# Design review: a minibinder for a MaoC-like domain

The target is a bacterial MaoC-like domain-containing protein.

Target sequence: MTENTRDFSALYGLRFEDLAVGMEASLSRTVTEADIGGFAGLSGDTNPVHLDAEFAASTMFGGRIAHGMLAGAYISAVFGTKLPGPGCIYLSQQLKFRAPVKVGDTVVARVQVKELKPERRRAVFTTVCTAGGQVVVEGEAELLIPAR

Starting binder: GDDWEQFQQIANSLESLMRLQAEQNLQMLRAQGEDDYYVEVSLEYSYSGGEFEADVSFRIEDADDRDHR

Co-folded model of the target and the binder:
Amino acid sequence: MTENTRDFSALYGLRFEDLAVGMEASLSRTVTEADIGGFAGLSGDTNPVHLDAEFAASTMFGGRIAHGMLAGAYISAVFGTKLPGPGCIYLSQQLKFRAPVKVGDTVVARVQVKELKPERRRAVFTTVCTAGGQVVVEGEAELLIPAR
Amino acid sequence: GDDWEQFQQIANSLESLMRLQAEQNLQMLRAQGEDDYYVEVSLEYSYSGGEFEADVSFRIEDADDRDHR
């Protein structure tokens, strides 16, 4: 083993050859004020619609909402930790934001393999987040998947 | 009005975060020796009838991807 060639293969999730159309994974999170505050700190997005209960109550939303990309982060977390897991590279994502996520909502992020493109080891996934059974974010992603 | 302006700020924030993510992913590709990739980020949003929609995307692609698009 050379000085700079540590073997990280044990950290990798599924390889391209392990994927099949229809495979899916999900995660579920109840959104808290602390989650929104943390995301605001990481992103720099301190819009009072996310952080100020009085301001948010005056908006069309009627109360504080999560950053839309918090739901996007849940999709990323499914990819990075569940399906395919570590080792993939996120090449594209399209997201349509259909409804806001409010404090206390439980968000379920779900991804499913829609298409496999073996020539360049790419996979297309449908990606959806729901809250209370309603779609809040939906779209598609394309990832580059490591080979066996 | 106020609703439109608030939505515009939210939509612009979505695009900015998408761009940041796309740039980080591009760096990962370059670290693996993948050259000649380009980032595209798009934002479309609308407000009508009291409803908002935002469609945000990023795509990292090379010349081969563009030729087959």

All structures and binding outcomes here are computed predictions, not measurements.

## 1. D55N

The starting binder is the first template, the best design so far against which a candidate is judged. Its D55, on the second strand, hydrogen-bonds to target Q94. Under D55N, predicted binding is essentially unaffected. Asparagine keeps that bond, so the charge seems dispensable.

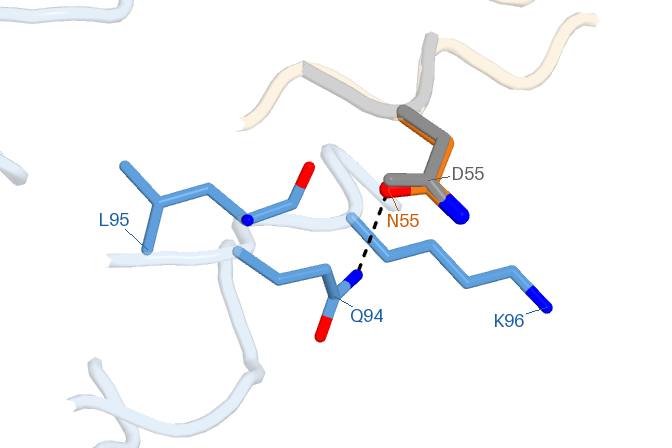
D55N beside target Q94, L95 and K96, with the old side chain gray, the new one orange and target residues blue in all close-ups. Here and below, any dashes link polar atoms that lie close in one sampled model; the text counts only contacts that most of the models share.

## 2. L29W, F52D, R59K

L29, on the binder's first helix, rests against target I89 and L91. On the strand, F52 touches target M60, while R59 meets target S92 and forms a salt bridge with E142. With these changes built in, the target is predicted to find a far looser partner. No reliable pose emerges, so the contacts cannot explain the loss.

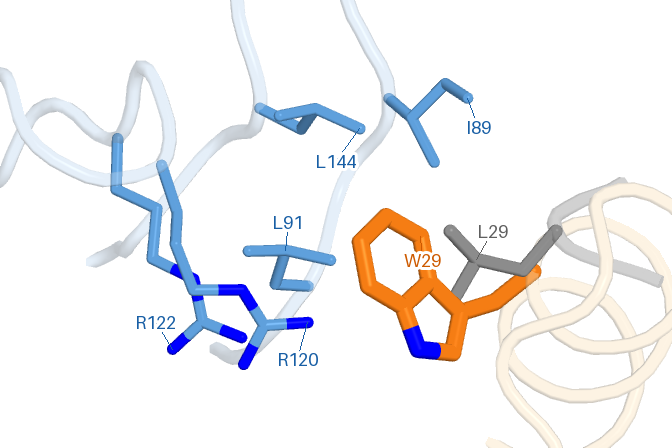
L29W with target I89, L91 and L144.

## 3. Q6R, L29R, V56I

Binder Q6, early in the first helix, touches target T59, and L29 covers target I89 and L91. V56 pairs its backbone with target L95 and leans on F97. Swapped into the template, these changes severely impair predicted binding. The pose is again uncertain, though a charge among the aliphatic residues around position 29 is a plausible liability.

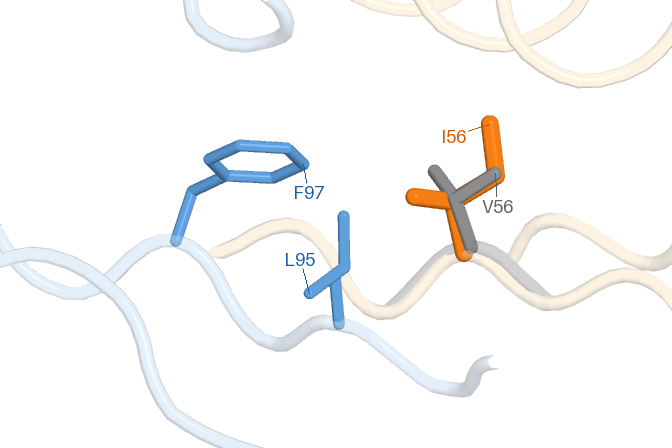
V56I with target L95 and F97.

## 4. S57F

Binder S57 lies on the strand against target Q94. Under S57F, modelled binding is worse. Phenylalanine still touches Q94, but binder R59 loses its salt bridge to target E142. The ring may disturb this polar face of the strand.

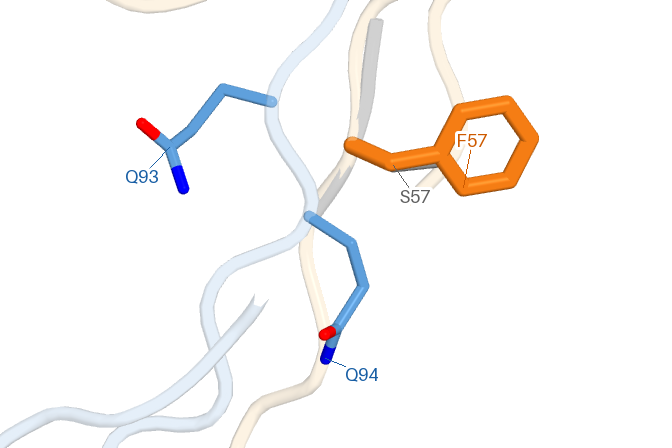
S57F with target Q93 and Q94.

## 5. Q6L

Binder Q6 touches only target T59. If Q6L is introduced, the target is expected to find a tighter partner. Leucine reaches target V49 and F61 as well, probably suiting this nonpolar patch better than an amide does. Binder Q9 gains a hydrogen bond to target N47 and Q21 meets target Y90, although I10 leaves target V49. This candidate becomes the template.

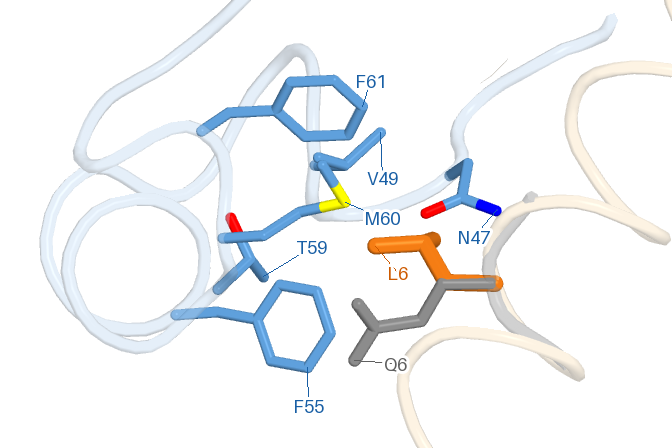
Q6L with target N47, V49, T59 and F61.

## 6. I10M, S13H, R59T

On the first helix, I10 touches target F61 and S13 hydrogen-bonds to target D45. Binder R59 rests on target S92. Placed in the template, the three changes sharply weaken predicted binding. M10 adds target I65, and H13 and T59 keep their partners, but binder Q21 leaves target Y90. These modest shifts hardly explain so large a drop.

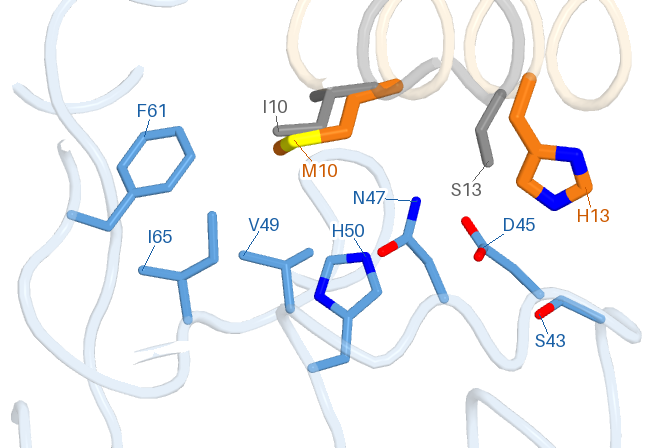
I10M and S13H with target D45, F61 and I65.

## 7. L14D, N25S, A54S

On the first helix, L14 touches target G68, M69 and F97, and N25 hydrogen-bonds to the backbone of target Y90. On the strand, A54 pairs with and touches target F97. Under these changes, predicted binding is better.

D14 keeps leucine's neighbors and adds hydrogen bonds to the G68 and M69 backbone. Target M69 begins a helix, where free amide groups commonly welcome a carboxylate. S25 and S54 preserve their hydrogen bonds, though S54 stops packing on F97. Binder I10, M18 and E53 gain contacts with target V49, Q93 and R98, respectively. D14 is an attractive explanation, but is never tested alone. All three changes enter the template.

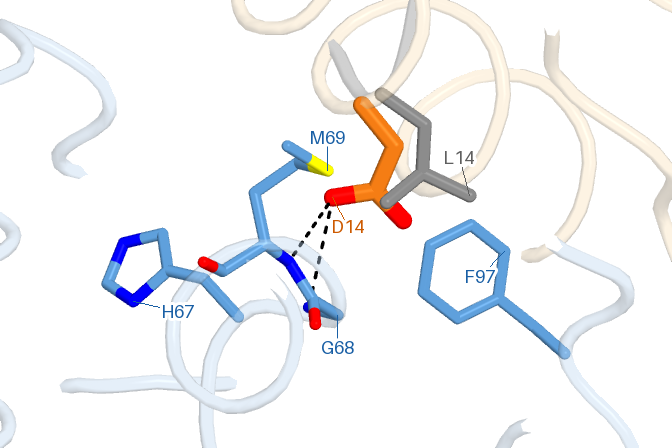
L14D with target H67, G68, M69 and F97.

## 8. M28V, D62Y, D65K

Binder M28, on the first helix, touches target I89. Loop residue D62 forms a salt bridge with target R120, and D65, on the second helix, with both R120 and R122. If these changes are made, the target should find a much looser partner, as modelled. V28 still reaches I89, but Y62 and K65 have no stable partners. Losing the acids facing the arginines is the likeliest cost.

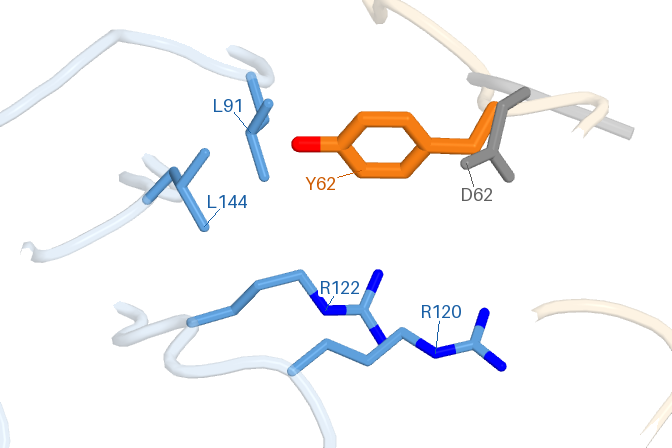
D62Y with target R120 and R122.

## 9. L6M, E53R, I60L

Binder L6 sits on target V49, T59 and F61. On the strand, E53 forms a salt bridge with target R98, and I60 pairs with the target L91 backbone. Swapped in together, the changes leave predicted binding about level. M6 adds target F55, L60 adds packing on L91, and binder Y37 hydrogen-bonds to target R120 and R122. However, R53 puts like charges together and binder D55 trades target Q94 for K96. Gains and losses may cancel, and the template stays.

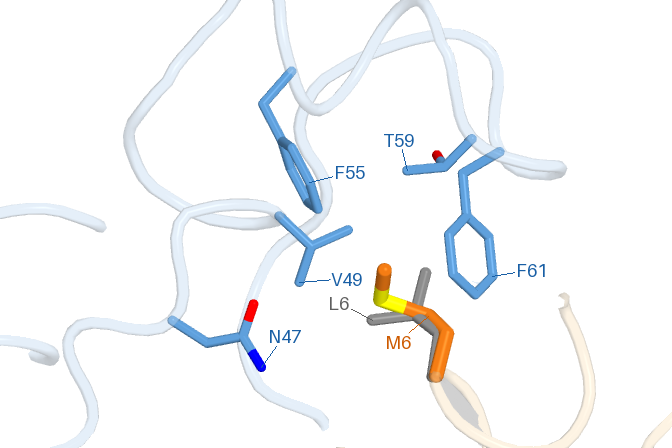
L6M with target V49, F55, T59 and F61.

## 10. D2R

Binder D2, at the start of the first helix, has no lasting target contact. Under D2R, computed binding barely changes. Arginine hydrogen-bonds to the target S58 backbone, but such a peripheral bond probably gains little over one to water. It is not kept.

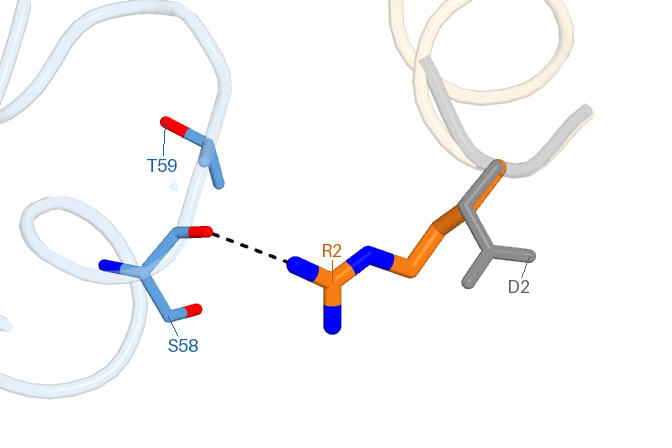
D2R with target S58 and T59.

## 11. D3N, S54F, F58K

Binder D3 touches target M60, and S54 pairs with target F97. F58 lies along target Y90 through Q93, pairing with the Q93 backbone. With these changes installed, the target is predicted to find a looser partner. N3 keeps M60 and F54 packs on F97, but K58 loses L91. Binder D14, S25 and L29 also shed contacts, while Y37 and I60 gain some. Removing the ring at 58 may loosen the surrounding packing.

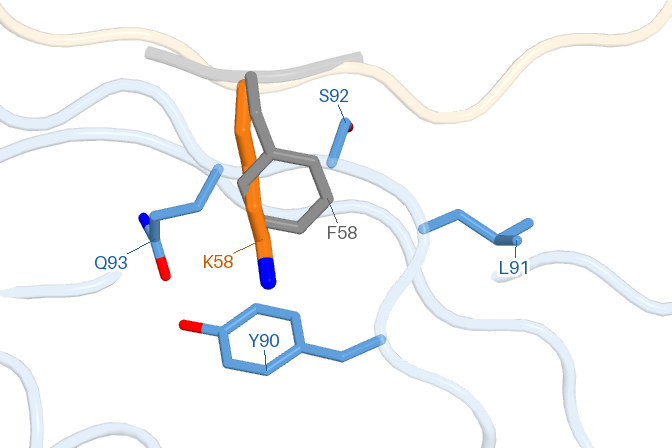
F58K with target Y90, L91, S92 and Q93.

## 12. R59E

In the current template, R59 touches target S92 and forms a salt bridge with E142. Introduced alone, R59E impairs predicted binding. Glutamate keeps S92 but loses the bridge, and binder D64 loses its own to target R120. An acid probably suits the neighborhood of E142 poorly.

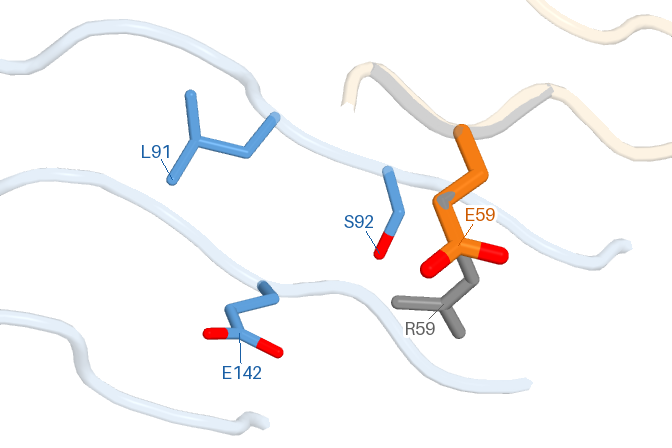
R59E with target L91, S92 and E142.

## 13. M18K, L29A, E53I

Binder M18, midway along the first helix, touches target M69, Q93 and L95. L29 covers target I89 and L91, and E53 pairs with target R98. Under these changes, predicted binding is far worse. K18 hydrogen-bonds to Q93 but loses L95, A29 only grazes I89, and I53 cannot form a salt bridge. Binder D64 and D65 lose their bridges too, although E34 gains one to target R120. Thinner hydrophobic packing and fewer charge pairs probably both contribute.

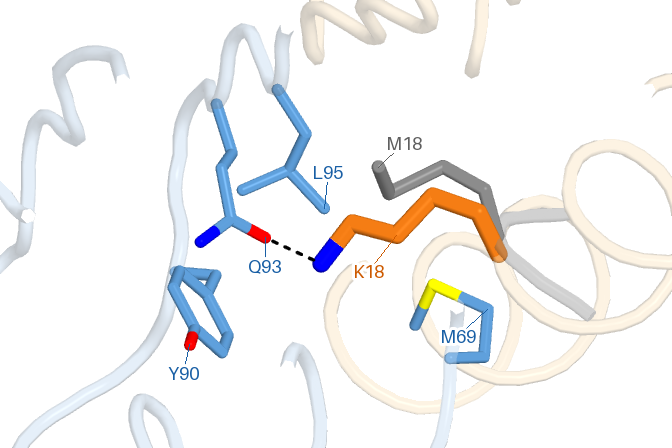
M18K with target M69, Q93 and L95.

## 14. F58R

Binder F58 spans target Y90 through Q93. If F58R is engineered in, the target is expected to find a far looser partner. The binder shifts, R58 holds no consistent contact, and D14 loses its bond to target G68. As with lysine, a charged chain seems a poor substitute for this ring.

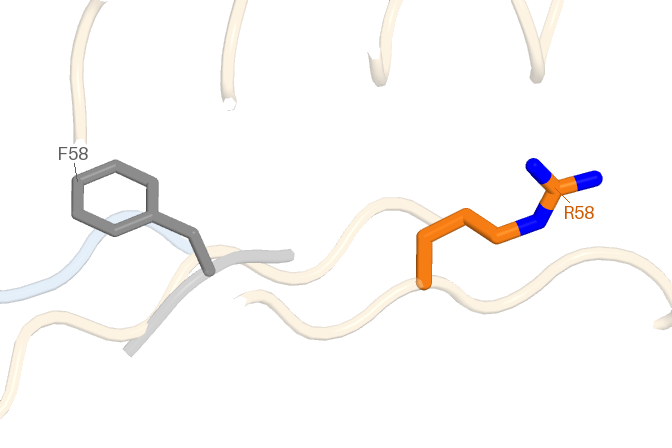
F58R with the old binder laid onto the new pose, and no target residue close enough to draw.

## 15. L29W

Binder L29 rests on target I89 and L91. Swapped in by itself, L29W greatly weakens modelled binding. Tryptophan adds target L144 and a hydrogen bond to the Y90 backbone, yet binder M18, S25 and D64 each lose a contact. Its bulk may push the neighboring interface out of place, and could also account for candidate 2.

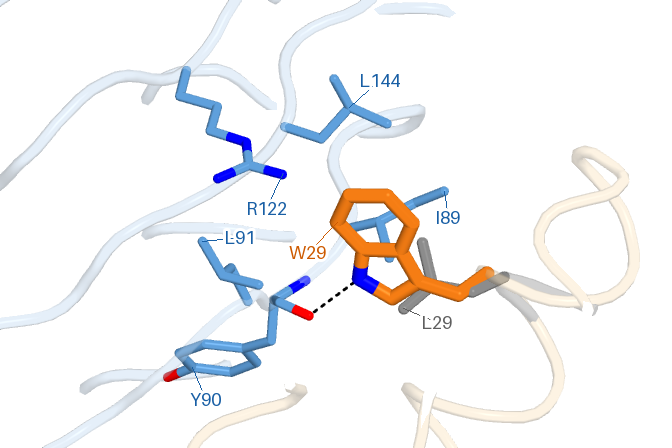
L29W with target I89, Y90, L91 and L144.

## 16. L29K, Q32R, V56I

Beyond binder L29 and its I89 and L91 partners, Q32 brushes target I89 and L144. Binder V56 meets target L95 and F97. Under these changes, predicted binding is much worse. K29 and I56 keep their partners and R32 settles on I89, but binder D14, M18 and M28 lose packing. Positive charges on a nonpolar patch may be responsible, though V56I, shared with candidate 3, cannot be excluded.

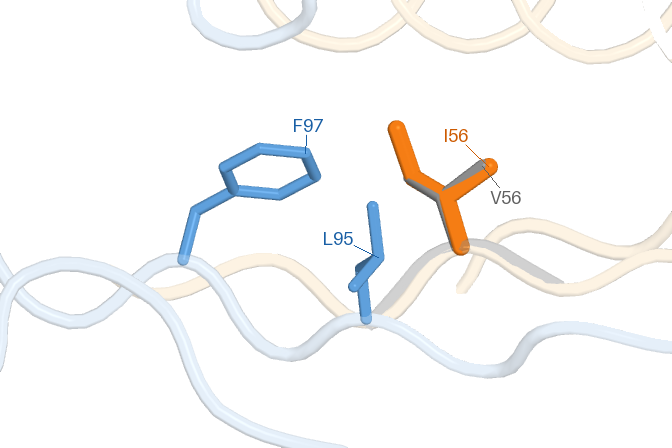
V56I with target L95 and F97.

## 17. I10L, S13K, F58Y

Binder I10 touches target V49 and F61, S13 hydrogen-bonds to target D45, and F58 spans target Y90 through Q93. With these replaced, the target is predicted to find a looser partner. L10 keeps its contacts, K13 loses the hydrogen bond without forming a salt bridge, and Y58 loses Y90 and L91. Either loss could matter.

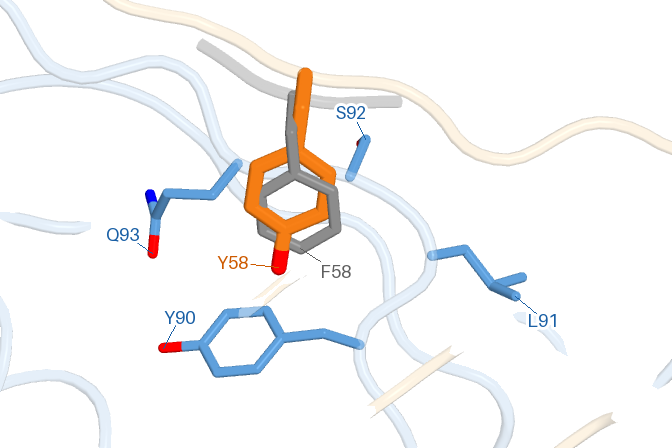
F58Y with target Y90, L91, S92 and Q93.

## 18. D3M, F52Y, D62E

Binder D3 and F52 both touch target M60, and D62 pairs with target R120. Swapped into the template, these changes reduce predicted binding. M3 adds target T59, but Y52 only skims target M60 and F97. E62 keeps its salt bridge, while binder D64 and D65 each lose one. Both the added hydroxyl and the longer acid may fit less well.

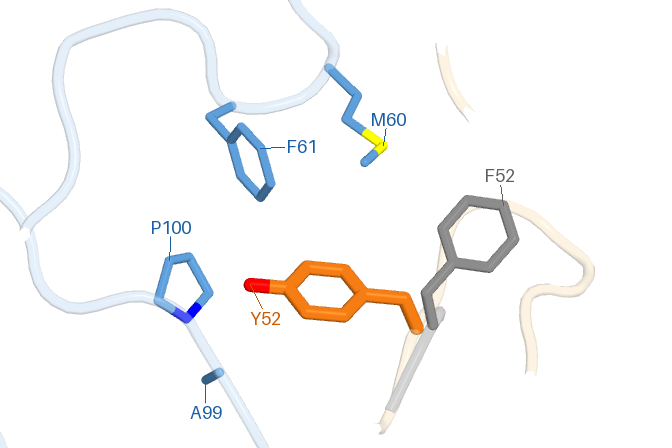
F52Y with target M60, F61, A99 and P100.

## The best design and what the target wants

Candidate 7 is best overall, carrying Q6L, L14D, N25S and A54S. It is predicted to bind far better than the start, with a confidently modelled interface.

Final binder: GDDWELFQQIANSDESLMRLQAEQSLQMLRAQGEDDYYVEVSLEYSYSGGEFESDVSFRIEDADDRDHR

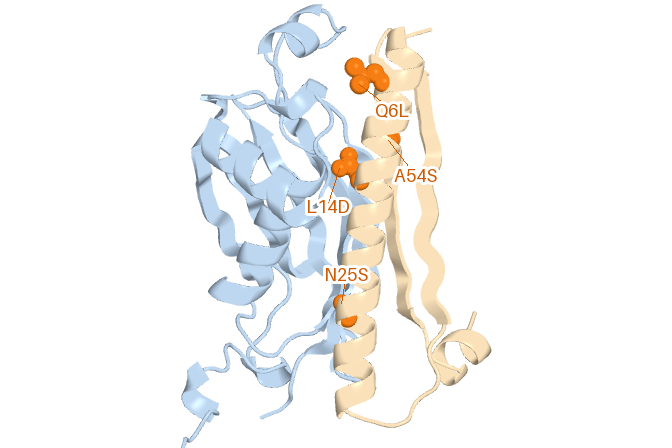
The final complex, with the target pale blue, the binder pale orange and side chains that differ from the start as orange spheres.

The predictions favor a binder strand whose positions 54, 56, 58 and 60 pair with the backbone of target F97, L95, Q93 and L91. Phenylalanine is preferred at 58, and arginine at 59 opposite target E142.

Along the first helix, they favor a nonpolar side chain at 6 for target V49 and F61, and leucine at 29 for target I89 and L91. The best design also keeps I10, L17, M18 and M28 as hydrophobic packing, and S13, D14 and S25 as small hydrogen-bonding residues. Aspartates at 62, 64 and 65 complement target R120 and R122. Evidence for these latter groups comes from combined changes or contacts alone.

Positions 2 and 55 appear tolerant. The predictions argue against bulk at 29 or 57, positive charge at 58, an acid at 59 and, less certainly, charge at 29. Extra contacts at one position are no guarantee of better predicted binding, especially when neighbors lose theirs.